A leucine on one of the target's helices sits at the heart of this binding site, with all three binding loops (CDRs) of a nanobody gathered around it. Charged residues share its helix, and a target loop runs alongside. The target is an IPExxxVDY family protein from the Chryseobacterium group.

Target sequence: MKTKKLFLEEEEEENLNLGLLRLAQDLPAHELFFKINLLNSFKFTRIIDLVVQGTFFQYNFARFQAYHHLDKNCLQIISNKSEVSYKIKEQKELFNSETEMAYIFEELPDVDYLIKTSDYIDDFSLILLPENSAFNIQTFSLSSTNERYQLIKYYE

Starting nanobody: QVQLVESGGGSVQAGGSLRLSCAASGNIFSIIAMGWFRQAPGKEREGVAALNIVRGTTYYADSVKGRFTVSLDNAKNTVYLQMNSLKPEDTALYYCAAFARRPDKDPSVRLPREYWGQGTQVTVSA

Here is the predicted structure of the unmutated complex.
Amino acid sequence: MKTKKLFLEEEEEENLNLGLLRLAQDLPAHELFFKINLLNSFKFTRIIDLVVQGTFFQYNFARFQAYHHLDKNCLQIISNKSEVSYKIKEQKELFNSETEMAYIFEELPDVDYLIKTSDYIDDFSLILLPENSAFNIQTFSLSSTNERYQLIKYYE
Amino acid sequence: QVQLVESGGGSVQAGGSLRLSCAASGNIFSIIAMGWFRQAPGKEREGVAALNIVRGTTYYADSVKGRFTVSLDNAKNTVYLQMNSLKPEDTALYYCAAFARRPDKDPSVRLPREYWGQGTQVTVSA
Repeated sequence: MKTKKLFLEEEEEENLNLGLLRLAQDLPAHELFFKINLLNSFKFTRIIDLVVQGTFFQYNFARFQAYHHLDKNCLQIISNKSEVSYKIKEQKELFNSETEMAYIFEELPDVDYLIKTSDYIDDFSLILLPENSAFNIQTFSLSSTNERYQLIKYYE
Repeated sequence: QVQLVESGGGSVQAGGSLRLSCAASGNIFSIIAMGWFRQAPGKEREGVAALNIVRGTTYYADSVKGRFTVSLDNAKNTVYLQMNSLKPEDTALYYCAAFARRPDKDPSVRLPREYWGQGTQVTVSA
């Protein structure tokens, strides 16, 4: 039987619900995800970065993915802040811009990670987070007219 | 409140073994998970080995699988880390951590409190 390997919810102009994860302190990704995997019934692993090409730099945003087998929900956590960028263009003045960081949501610089799910979720509190490490996940509705909608919803 | 006291650190030659202990006291019935984290000089802290007490499952960093074993002694409220086949890269300050349900809480609140020990040094010489 062919399972639904493609979810064609796009093109219906529905908003995308995201979880906004803010860390309470500087916390390395591998410590954060060890804690998340310890506390929850799913296991996040690193997957291929979300890559955005800029004029002078390539921006890589870390991604982590888990499957919740009981409800067949795919969860993805995406860094809002890029890793150190790489130059992609010919050399220009190198003194001030050999490396650069970017945000997926520049207007939300305090957000460390974005959470998306394959099924609709309006209550991200189902993800256990340590109180001293992170704040409650805020639900954020991303309009299908936002330029970042396609990037976040359909990046594979 | 939960208090954690680590012991068992020290110096050992590569290939050797050590056993770390973490005794928990206080509101121990609130604890849902316990484990070990480590931080080497100049490096970020990382999870090493832990157990979820409610689910009865253990978790290991890839770098220690097959060499380290985490276990719980319920009678002593103590979590152990048995470290075998130690390597110089295992040198670090090892912290015990516990994750506990908050007191007086609505079951819908899913922000477990973290408690940390002061750390115990492990040094592995080549």

All structures and binding outcomes here are computed predictions, not measurements. Residues are numbered sequentially along each chain, without an antibody scheme.

That leucine is target Leu38, and the binder's Ala33, Ala50, Tyr59 and Phe99 rest against it. The binder's framework meets target Glu31, Phe34 and Lys35, while CDR3 follows the target from Ser125 to Asn136. Each trial mutates the parent, meaning the best design so far.

## Trial 1: Y59G and E114T

With Y59G in CDR2 and E114T in CDR3, predicted affinity falls sharply. In the parent, Tyr59 lies against target Asn37 and Leu38. Binder Glu114 forms a salt bridge with target Lys35, hydrogen-bonds to Ser133 and touches Pro130 and Asn132.

The variant cannot be placed reliably on the target. Glycine has no ring to cover the helix and threonine has no charge to pair with lysine, so either mutation could be responsible.

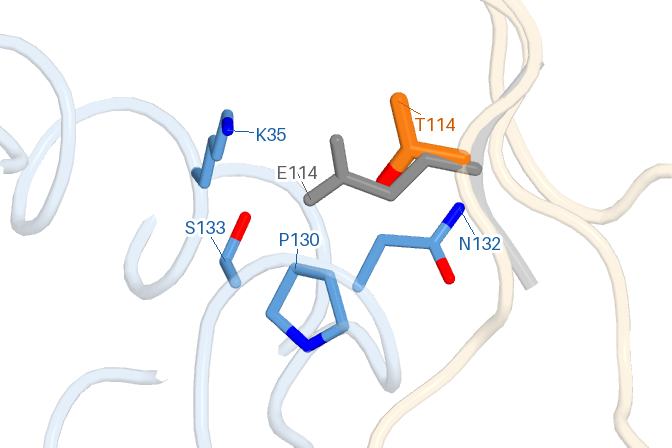
E114T laid onto the parent's pose, with the old side chain gray, the new one orange, and target Lys35, Pro130, Asn132 and Ser133 blue. Each close-up shows one of several predicted models, with close polar atoms joined by dashes; the text goes by what most predictions agree on, which may be fewer bonds.

## Trial 2: N52E and R113M

Pairing N52E in CDR2 with R113M in CDR3 brings a large predicted loss. Binder Asn52 hydrogen-bonds to the backbone of target Leu38, whereas Arg113 only grazes target Glu131. Asparagine can donate a hydrogen bond to a backbone carbonyl and charged glutamate cannot. That makes N52E a plausible cause, though the variant yields no dependable complex and the two effects are not separated.

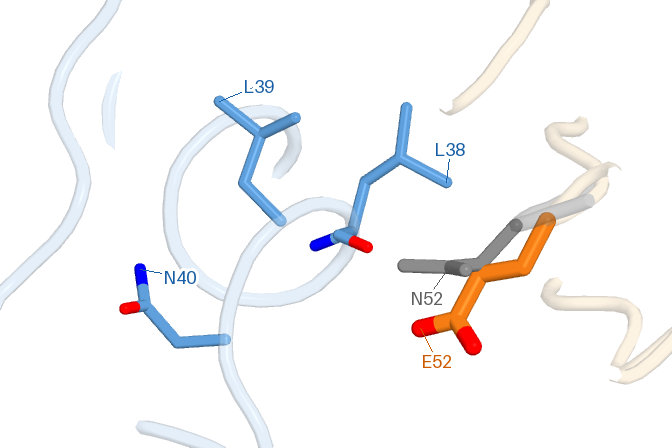
N52E on the parent's pose, beside target Leu38, Leu39 and Asn40.

## Trial 3: R110K and E114N

The CDR3 mutations R110K and E114N make predicted binding much weaker. The parent's Arg110 lies along target Ser125, Leu126 and Leu128, and lysine keeps its charge but not its broad, flat tip. Asparagine at 114 cannot form the salt bridge to target Lys35. Both variants lacking Glu114 have no clear placement, which suggests the acid matters, although each carries a second mutation.

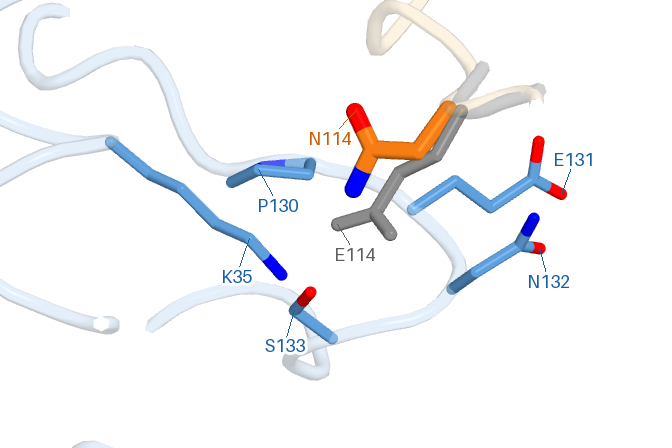
E114N on the parent's pose, with target Lys35 and Pro130 through Ser133.

## Trial 4: S108P

Predicted affinity drops steeply with S108P alone. Binder Ser108, in CDR3, has no consistent contact with the target, and the variant's position is uncertain, so contacts do not explain the result. Proline may bend the loop away from the shape its neighbors need.

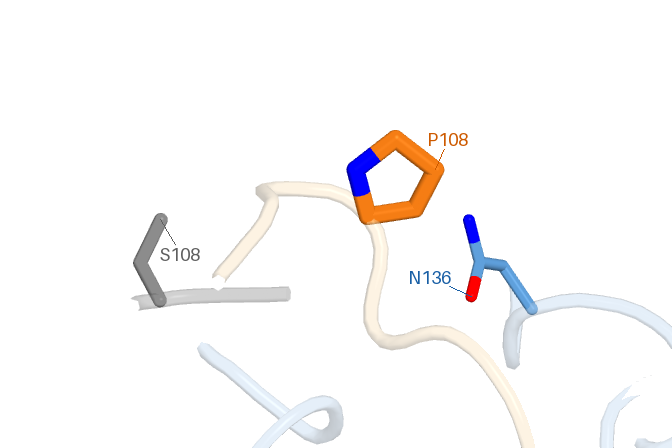
S108P on the parent's pose, near target Asn136.

## Trial 5: P112F

P112F in CDR3 gives a predicted gain. Binder Pro112 already shares a backbone hydrogen bond with target Glu131. Phe112 keeps it, adds one to the backbone of target Leu129 and leans on Leu128, while binder Arg110 loses touch with target Leu126.

Unlike proline, phenylalanine has a backbone NH to donate, which probably lets CDR3 pair more fully with the target loop. The new hydrophobic contact may help too. This variant becomes the parent.

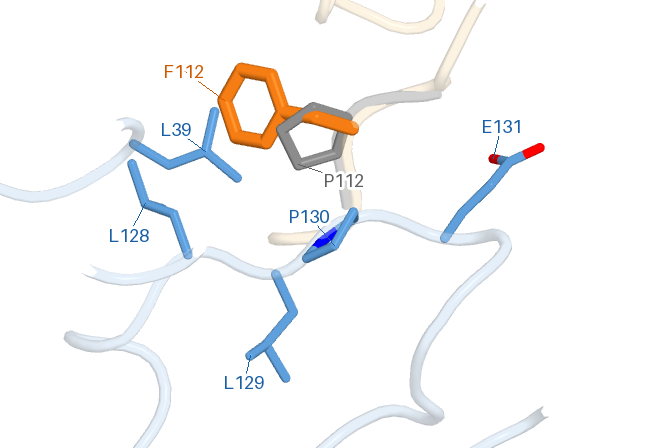
P112F with target Leu39 and Leu128 through Glu131.

## Trial 6: F99T and R110T

Combining F99T and R110T in CDR3 leaves predicted binding far weaker. In the parent, Phe99 spans target Lys35, Leu38, Leu39 and Pro130, linking helix and loop. Binder Arg110 contacts target Ser125 and Leu128 and hydrogen-bonds to the backbones of Ser125 and Leu129.

The variant docks differently, with Thr99 against target Phe56 and the Thr110 backbone bonded to target Glu147. Threonine is probably too short to fill one or both original roles.

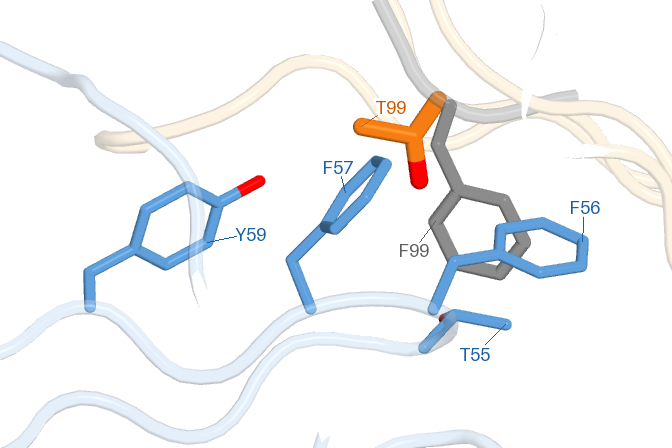
F99T with the parent laid onto the variant's pose, near target Thr55, Phe56, Phe57 and Tyr59.

## Trial 7: F112A and R113K

With F112A and R113K in CDR3, predicted affinity rises. Ala112 retains the backbone bonds to target Leu129 and Glu131 and the contact with Leu128, and now also touches Leu39. Lys113 merely brushes target Glu131, giving up the salt bridge that Arg113 makes in this parent. Binder Arg45 also loses some packing against target Glu31.

The ring at 112 is evidently dispensable, and a methyl group may let the loop settle closer to the helix. Neither mutation is tested alone, so the credit stays with the pair. Both carry forward into the new parent.

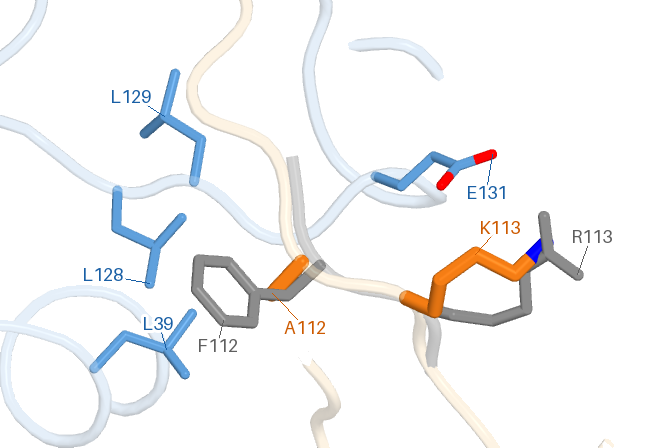
F112A and R113K with target Leu39, Leu128, Leu129 and Glu131.

## Trial 8: T57S

T57S in CDR2 leaves predicted affinity essentially unchanged. Neither threonine nor serine makes lasting contact with the target here, so removing a methyl group seems to matter little. The parent stays.

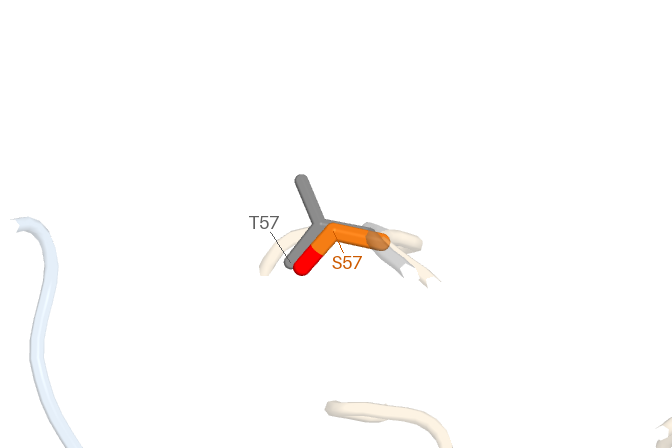
T57S, with no target residue close enough to draw.

## Trial 9: F99K

A large predicted loss follows F99K in CDR3. The parent's ring sits among target Leu38, Leu39, Pro130 and Lys35, and the variant finds no convincing binding mode. Lysine would put a positive charge in a mostly nonpolar patch, next to another lysine. This single mutation shows that position 99 matters, probably because the patch needs hydrophobic bulk.

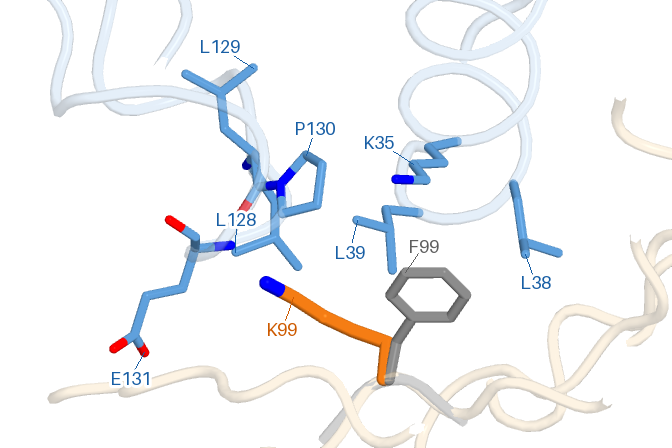
F99K on the parent's pose, with target Lys35, Leu38, Leu39 and Leu128 through Glu131.

## Trial 10: R102L and A112R

Predicted binding is much weaker with R102L and A112R in CDR3. The binder shifts, and the salt bridge from its Arg102 to target Glu131 gives way to a faint touch between Leu102 and target Glu106. Arg112 leaves the loop that alanine paired with, forming a salt bridge to target Glu100 and a backbone bond to Met101. Binder Ile32, Phe37 and Arg55 lose contacts as well.

A long, charged side chain may fit poorly beside target Leu39 and Leu128, though R102L could contribute.

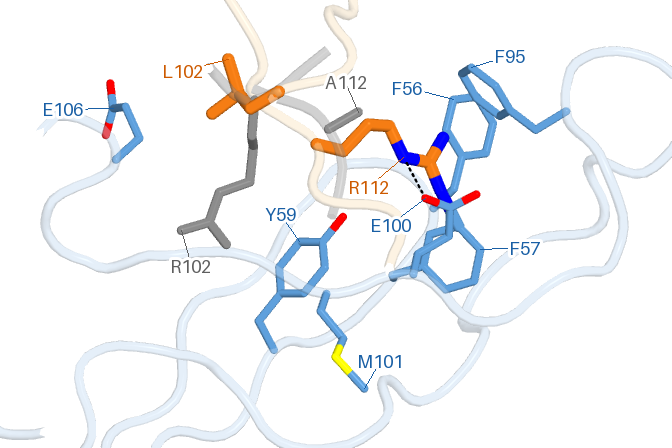
A112R and R102L with the parent laid onto the variant's pose, among target residues including Glu100, Met101 and Glu106.

## Trial 11: D106S

Predicted affinity holds about level with D106S in CDR3. Neither residue engages the target steadily. Elsewhere, binder Glu114 gains a hydrogen bond to the backbone of target Asn132, and binder Arg55 loses its bond to the backbone of target Asn40, perhaps an even trade. The mutation is not kept.

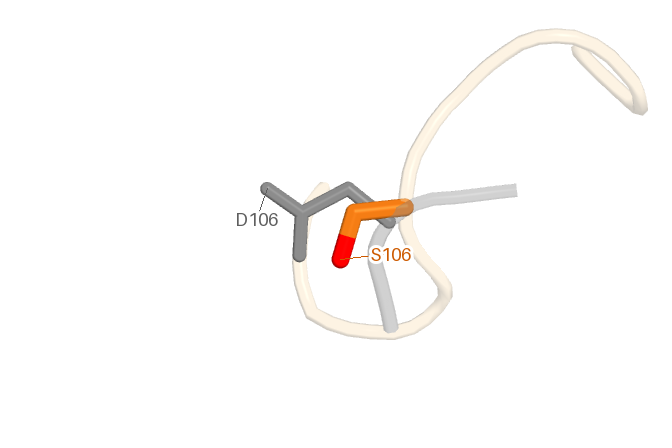
D106S, with no target residue within drawing range.

## Trial 12: F99W and A112Y

Together, F99W and A112Y in CDR3 lower predicted affinity. Trp99 reaches the same target residues as phenylalanine. Tyr112 keeps the backbone bonds and the contact with target Leu128, but no longer touches Leu39. Binder Ile32 also loses target Leu39, and binder Glu114 loses target Pro130 and Ser133. The extra bulk of either ring, or both, may be pushing neighbors off the surface.

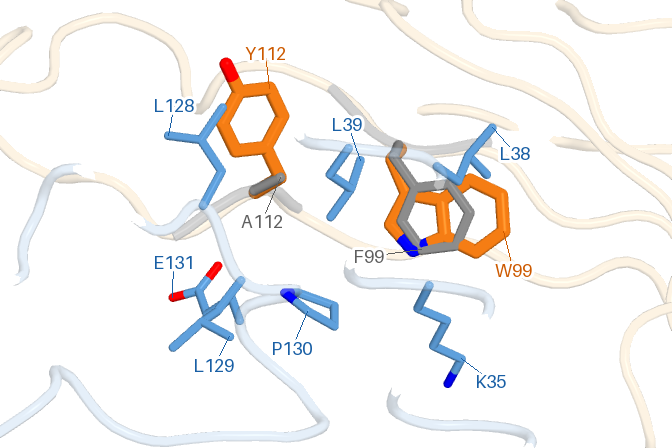
A112Y and F99W with target Lys35, Leu38, Leu39 and Leu128 through Glu131.

## Trial 13: L51P and S108A

L51P in CDR2 and S108A in CDR3 produce a predicted loss. In this parent, the Ser108 backbone hydrogen-bonds to target Asn136, and alanine preserves that bond. Binder Leu51 only skims target Leu38, and Pro51 has no stable contact.

Nearby, binder Asn52 and Arg55 lose their bonds to the backbones of target Leu38 and Asn40, hinting that proline distorts CDR2, though S108A cannot be ruled out. New contacts, including binder Tyr59 against target Phe34, do not make up the difference.

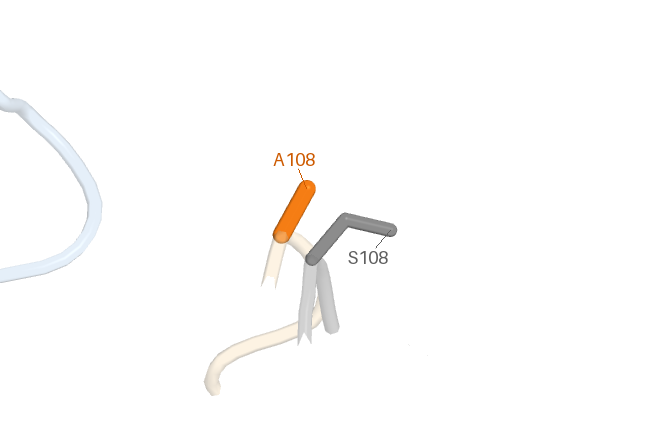
S108A, with no target residue near enough to show.

## Trial 14: A33F

With A33F in CDR1, predicted affinity falls a long way. Binder Ala33 sits directly against target Leu38, and the variant has no trustworthy placement. With other binder residues already crowding that leucine, there is probably no room for a phenyl ring.

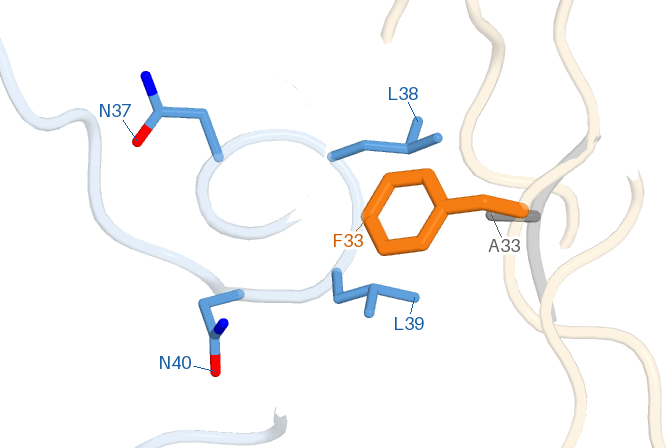
A33F on the parent's pose, with target Asn37 through Asn40.

## Trial 15: R102P

R102P in CDR3 makes little difference to predicted binding. Arginine's salt bridge to target Glu131 disappears, and proline rests against target Leu128 instead. Either the bridge contributes little or the nonpolar contact offsets its loss. The parent is retained.

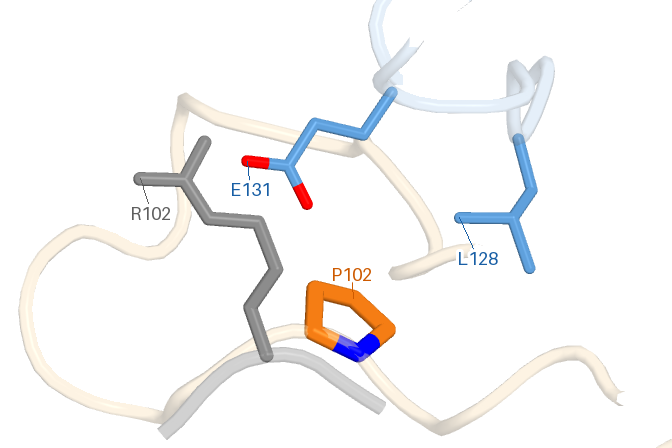
R102P with target Leu128 and Glu131.

## The final design

The best design comes from trial 7. It differs from the start by P112A and R113K, and its predicted binding is much stronger, with a confidently modelled interface.

Final nanobody: QVQLVESGGGSVQAGGSLRLSCAASGNIFSIIAMGWFRQAPGKEREGVAALNIVRGTTYYADSVKGRFTVSLDNAKNTVYLQMNSLKPEDTALYYCAAFARRPDKDPSVRLAKEYWGQGTQVTVSA

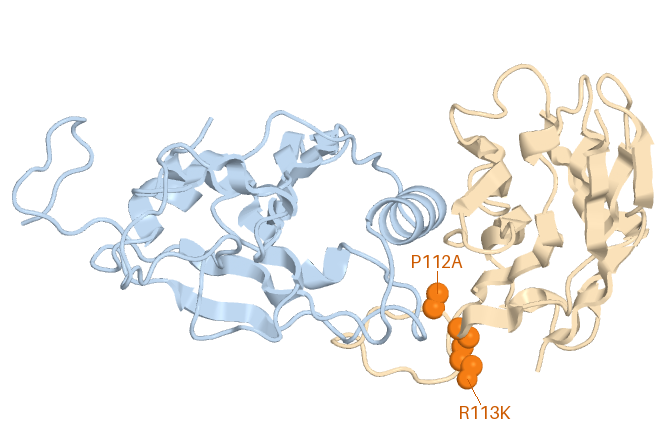
The whole final complex, with the target pale blue, the binder pale orange, and the P112A and R113K side chains as orange spheres.

## What this target wants

On the helix, the predictions favor a close fit around target Leu38, with a small alanine at binder position 33 and phenylalanine at 99 reaching across to target Pro130. They also support keeping the binder's Asn52 as a hydrogen-bond donor, Tyr59 and Arg110 for packing, and acidic Glu114 opposite target Lys35, though that evidence comes from paired mutations.

Along the target loop, they favor backbone pairing with Leu129 and Glu131. Binder position 112 does best with a free backbone NH and a small side chain, as with Ala112 beside Lys113. Positions 57, 102 and 106 tolerate the substitutions tried.

The predictions argue against bulk at 33, lysine at 99 and proline at 108. Less certainly, they disfavor proline at 51, arginine at 112, and enlarging 99 and 112 together.